User: The target is an archaeal transcriptional regulator of the PadR family. What site does this 67-residue minibinder sit on?

Target: MDAQKRVDVEMARRPDAVSELRRGALELALLAFIAREPSFSGAILDGLAAATNGGMALTEGSLYPALGRLEKNGMLEPEWRKEVEGRRARKYYSLTEAGKERLEQLSAAWVELADGMQELIGGED

Starting binder: SLEGMSLEELKAEAIRAARVYTKNGSEEDREDQLREVLEIFAIIEYMTEEQKLETLRFPIRFLRENA

Here is the predicted structure of the unmutated complex.
Amino acid sequence: MDAQKRVDVEMARRPDAVSELRRGALELALLAFIAREPSFSGAILDGLAAATNGGMALTEGSLYPALGRLEKNGMLEPEWRKEVEGRRARKYYSLTEAGKERLEQLSAAWVELADGMQELIGGED
Amino acid sequence: SLEGMSLEELKAEAIRAARVYTKNGSEEDREDQLREVLEIFAIIEYMTEEQKLETLRFPIRFLRENA
């Protein structure tokens, strides 16, 4: 196995730095996205990447566990809707009141953390 | 009655309800509706046992009532 192939295999087996940071922000990102409007899982997958210029691009493997946890913990309320066209029904999520409160808490905490980290990383103005 | 069904029975019933709901639709409608149901199976794995059962009963009732 050549050196590049071995490096690629090792990188595939460990989470990268972006993935690690993204995981810490996942709950906030989901609540913030769904707060804009009730959303089904496919819309979240596509729309969150677009809304964050790729920063919060998710896979089904990270999305589904997060949706399950948020629903279990009472942060999301599901609603089944008939689509306007065709013979389809989809599960939409919206925030409960607890979900809205959690979003506010996480948003405030994120801003404080981001400001502090930016000063630490970016140095003095 | 859905209240008497086990988790496996509810999963099977959800698939059946999705097929009935889309029987007059396109092949794409049938495939998409099945995908929606299977997605729920993946999501519920992270719920309590009681929540899994309740979460499955809801779409079954919805699909039956709107078929």

Reply: The site spans a target helix carrying Y64, L67, E71 and K72, strands carrying W80, R90 and K91, and a loop with R87 and R88. The binder meets it mainly through helices 2 and 3. All structures and binding outcomes here are computed predictions, with no experimental measurement behind them. Each design is built on and compared with the best so far, called the reference.

User: What does D29S+E39Y+Y46W do?

Reply: Predicted affinity falls sharply. In the starting helix 2, D29 forms a salt bridge with target R88, E39 hydrogen-bonds to target S41, and Y46 rests against target P65. The mutant cannot be placed reliably, so its contacts are unknown, and no single mutation can be blamed.

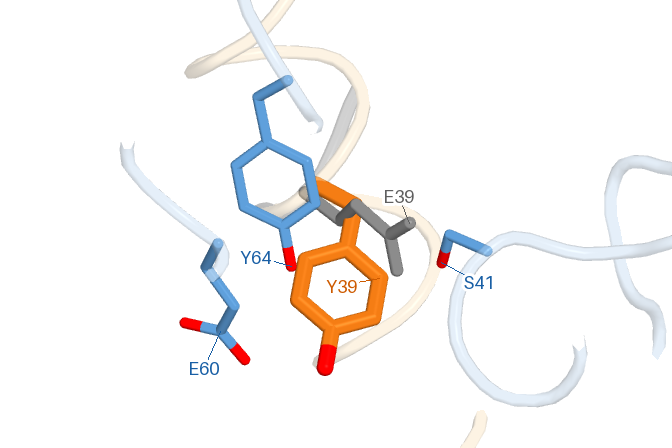
E39Y overlaid on the reference pose near target S41, E60 and Y64, with the old side chain gray, the new one orange and target residues blue. Throughout, dashed lines are the polar contacts of just the one model drawn; the text goes by what most predictions agree on, which may be fewer bonds.

User: And I40E?

Reply: It brings a large rise in predicted affinity and becomes the reference. The isoleucine in helix 2 lies against target W80 and K91. Glutamate keeps both contacts and adds a salt bridge to that lysine, which probably explains the gain. Binder N66 also picks up a backbone hydrogen bond to target R87.

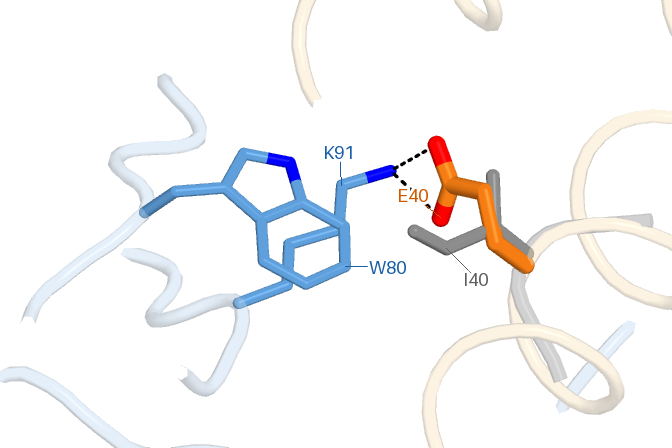
I40E with target W80 and K91.

User: What about P59L?

Reply: Predicted affinity falls steeply. The proline in helix 3 touches target W80, while the leucine design has no dependable bound model. The contacts therefore leave the fall unexplained.

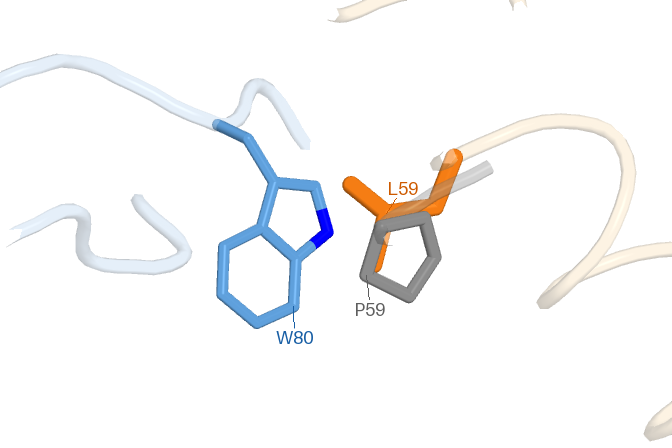
P59L overlaid on the reference pose beside target W80.

User: How does Q33M fare?

Reply: Predicted affinity rises, making this the reference. Glutamine in helix 2 touches target A89 and hydrogen-bonds to its backbone. Methionine gives up that bond but lies against both target R88 and A89, suggesting that a flexible nonpolar chain suits this spot. Meanwhile, binder D32 switches its salt bridge from target R88 to R90, and binder Y21 and Y46 each lose a contact.

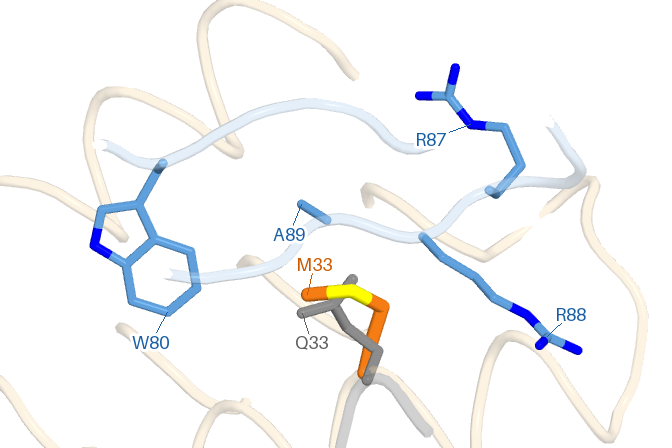
Q33M with target W80, R87, R88 and A89.

User: What happens with the charge reversal E31R?

Reply: Predicted affinity is essentially unchanged, so the reference stays. Neither side chain at this helix 2 position makes lasting contact with the target, which may be why its charge matters little.

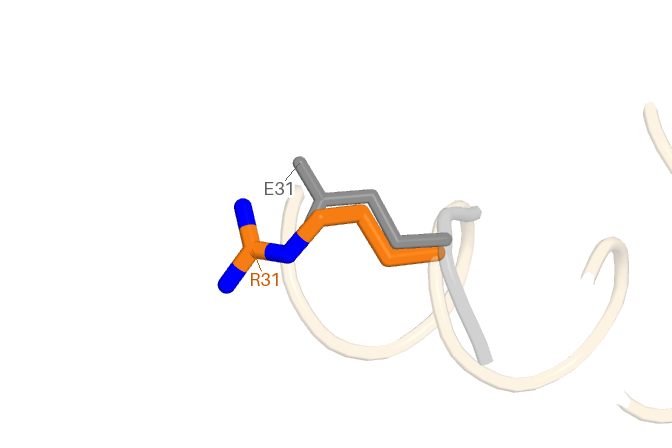
E31R, with no target residue near enough to draw.

User: And lengthening an acid with D29E?

Reply: Predicted affinity holds level, and the mutation is not kept. Like aspartate, glutamate sits against target G86, R87 and R88, hydrogen-bonding to the R87 backbone and pairing with the charge of R88. The target loop seems to accommodate either length.

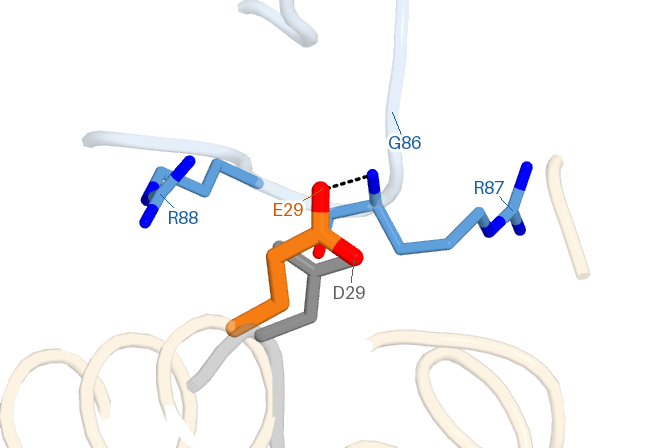
D29E with target G86, R87 and R88.

User: What does D32Y give?

Reply: About the same predicted affinity, leaving the reference in place. The helix 2 aspartate touches target R88 and forms a salt bridge with target R90. Tyrosine lies against both arginines and hydrogen-bonds to the latter, plausibly an even trade for the charge pair.

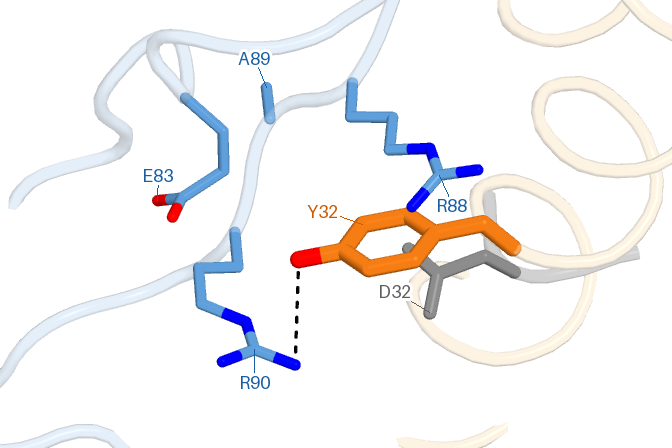
D32Y with target E83, R88, A89 and R90.

User: What about D29S on its own?

Reply: Predicted affinity falls. Serine still touches target R87 but loses the hydrogen bond to its backbone, the salt bridge to target R88, and the packing against target G86 and R88. Since glutamate is tolerated here, the position appears to need an acid that can reach into this basic loop.

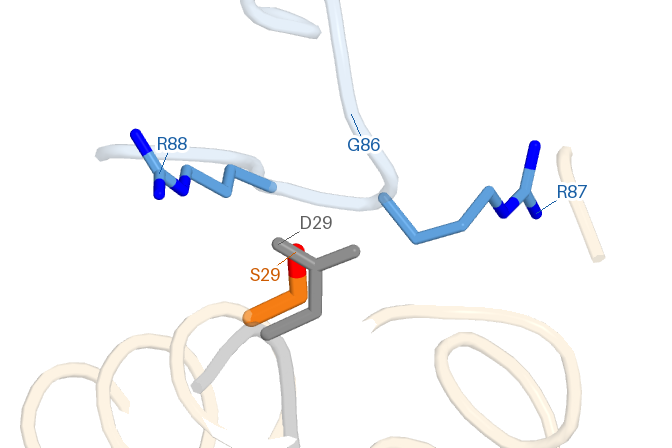
D29S with target G86, R87 and R88.

User: And D32Q?

Reply: There is no real change in predicted affinity, and aspartate stays. Glutamine remains against target R88 and replaces the salt bridge to target R90 with a hydrogen bond to the backbone of target A89. Together with the tyrosine result, this suggests that binder position 32 can do without a charge.

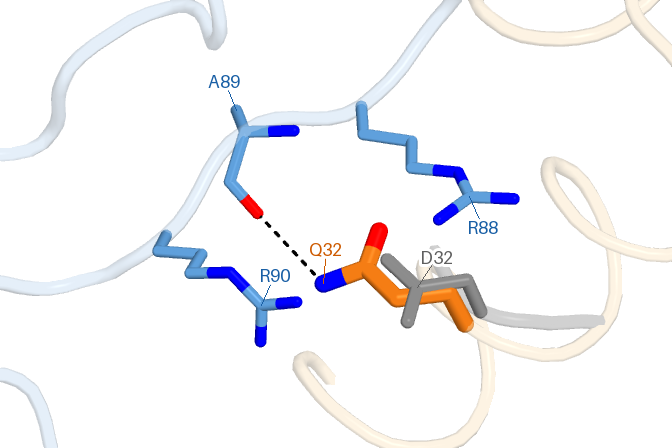
D32Q with target R88, A89 and R90.

User: How does A42L+M47K+A67E compare?

Reply: Predicted affinity falls a long way. In helix 2, leucine touches target Y64 as alanine does. At the binder's end, glutamate turns a glancing contact with target R87 into a backbone hydrogen bond. In the loop after helix 2, lysine keeps methionine's contact with target E71 and adds a salt bridge, but also comes near target K91. That repulsion may contribute, though the mutations are not tested separately.

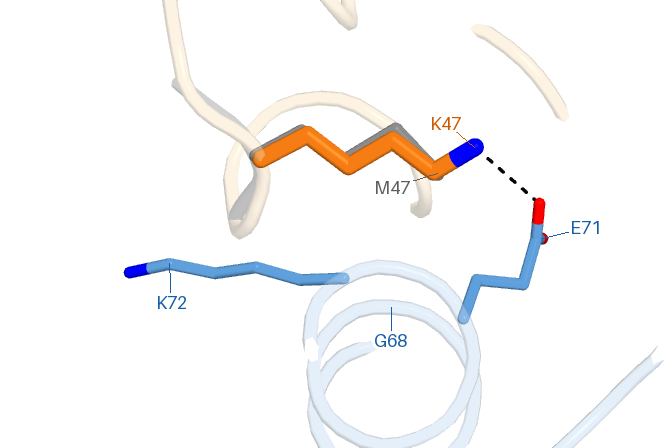
M47K with target G68, E71 and K72.

User: What comes of Y21M+D29E+I43N?

Reply: A large fall in predicted affinity, with no trustworthy placement of the binder. In the reference, Y21 of helix 1 lies against target R87 and R88, and I43 of helix 2 against target Y64 and L67. D29E alone is neutral, so suspicion rests on losing the aromatic ring, putting a polar amide on a nonpolar patch, or the combination.

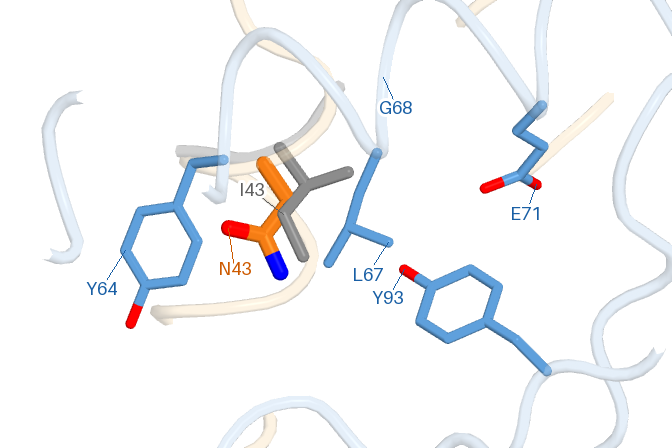
I43N overlaid on the reference pose near target Y64, L67, G68, E71 and Y93.

User: What does T55H do?

Reply: Predicted affinity barely moves, so the reference stands. Threonine in helix 3 only grazes target E71 and K91, whereas histidine hydrogen-bonds to that glutamate. The new bond may simply replace ones made with water.

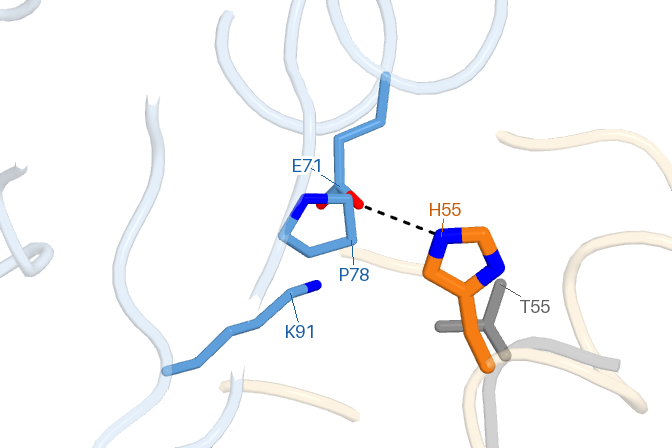
T55H with target E71, P78 and K91.

User: And E36Q?

Reply: This leaves predicted affinity much as it is, and is not carried forward. The helix 2 glutamate touches target W80 and R90, with a salt bridge to the arginine and a hydrogen bond to the backbone of target K91. Glutamine retains only the tryptophan contact, so those polar links apparently add little net binding in the model.

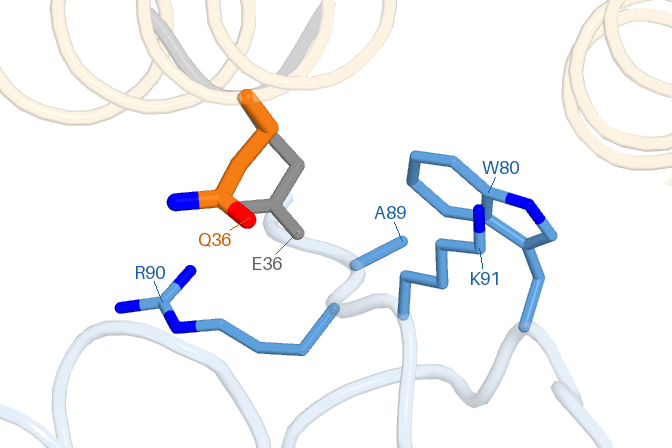
E36Q with target W80, A89, R90 and K91.

User: How about E39Y+Q51W+F62W?

Reply: Predicted affinity falls heavily. Binder Y39 still touches target Y64 but lacks glutamate's hydrogen bonds to target S41 and Y64. In helix 3, W51 stays against target K72 without glutamine's bond to its backbone. Binder W62 keeps phenylalanine's contacts with target W80, R81, K82 and A89, and adds a bond to the W80 backbone. Lost hydrogen bonds or added bulk could be responsible, but neither is isolated.

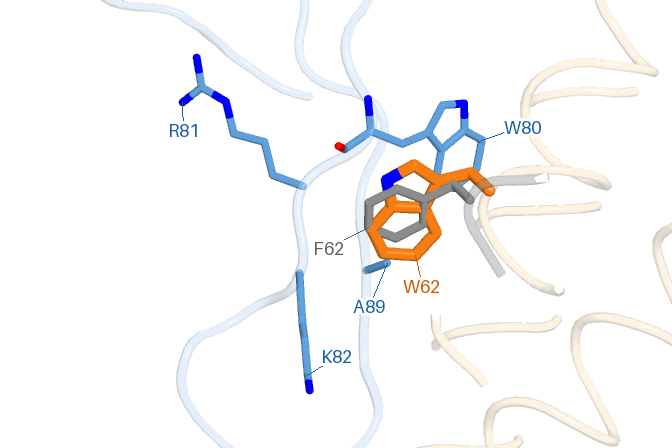
F62W with target W80, R81, K82 and A89.

User: What happens with E31R+T55S+P59L?

Reply: Predicted affinity rises, and all three mutations enter the reference. Binder R31 has no stable target contact, S55 only brushes target E71, and L59 takes over proline's contact with target W80. Nearby, binder F58 gains contacts with target P78 and E79, so helix 3 may settle better against the strand. Yet P59L alone lowers predicted affinity sharply in an earlier reference that lacks Q33M. Its effect seems to depend on context, and no one mutation earns the credit.

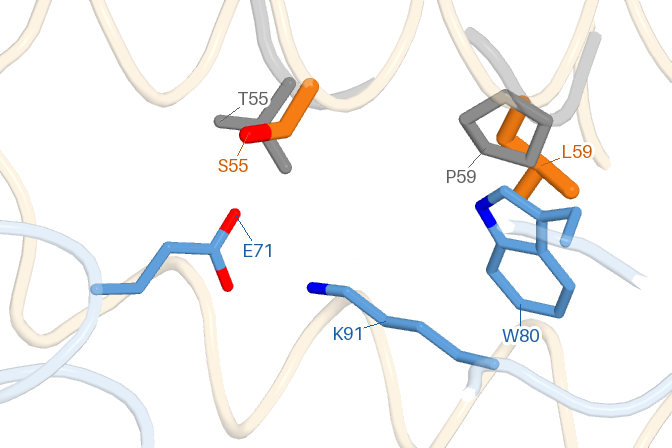
P59L and T55S with target E71, W80 and K91.

User: And I43W+Q51D+N66Q?

Reply: Predicted affinity falls far below that of the reference. Binder W43 keeps isoleucine's contacts with target Y64 and L67 and reaches target G68, while binder Y46 loses target G68 and binder M47 loses target E71, hinting at crowding. Binder D51 swaps packing and a hydrogen bond with target K72 for a salt bridge. Binder Q66 keeps the backbone bond to target R87 but leaves target K82. Any of these could contribute.

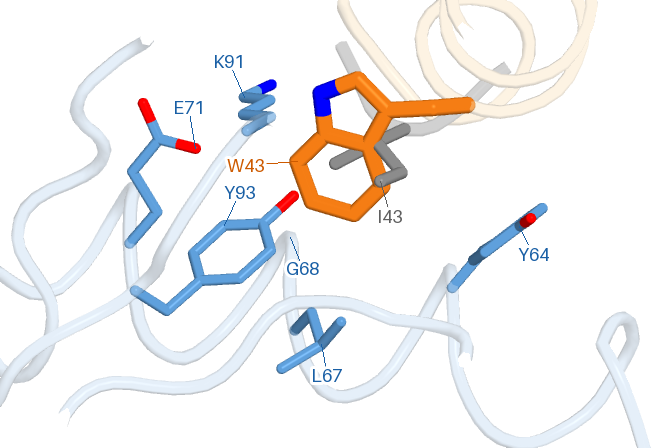
I43W with target Y64, L67, G68, E71, K91 and Y93.

User: Which design is best overall?

Reply: The one carrying E31R+Q33M+I40E+T55S+P59L. Its predicted affinity is far above the starting binder's, and its interface is modelled with confidence.

Final binder: SLEGMSLEELKAEAIRAARVYTKNGSEEDRRDMLREVLEEFAIIEYMTEEQKLESLRFLIRFLRENA

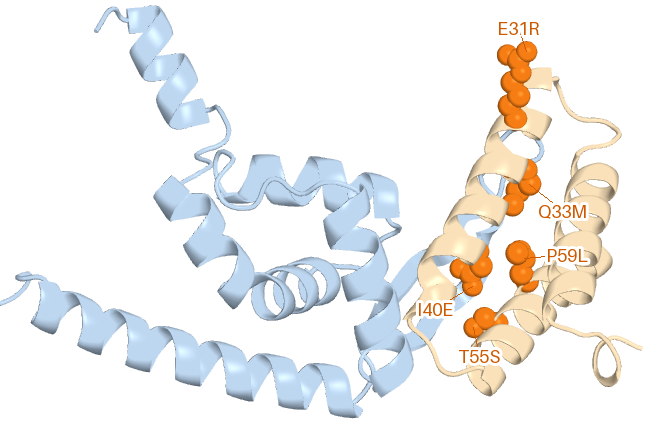
The whole final complex, with the target pale blue, the binder pale orange and the side chains that differ from the start as orange spheres.

User: So what does this target want from a binder?

Reply: The predictions favor acids at particular binder positions: glutamate at 40, beside target W80 and K91, and aspartate or glutamate at 29, facing target R87 and R88. They also favor methionine over glutamine at 33, against target R88 and A89. Single mutations support each of these.

Evidence from combined mutations is less direct. It favors keeping binder I43 on target Y64 and L67, binder Y21 on the arginine loop, and the hydrogen bonds of binder E39 and Q51. In the best model, binder F58, L59 and F62 form a nonpolar cover for target W80, though that leucine is favored only alongside the other retained mutations. Binder positions 31, 32, 36 and 55 tolerate the replacements tried.

The predictions argue against serine at 29 and, more tentatively, against a polar or very bulky residue at 43, tyrosine at 39, or lysine at 47 close to the target's K91.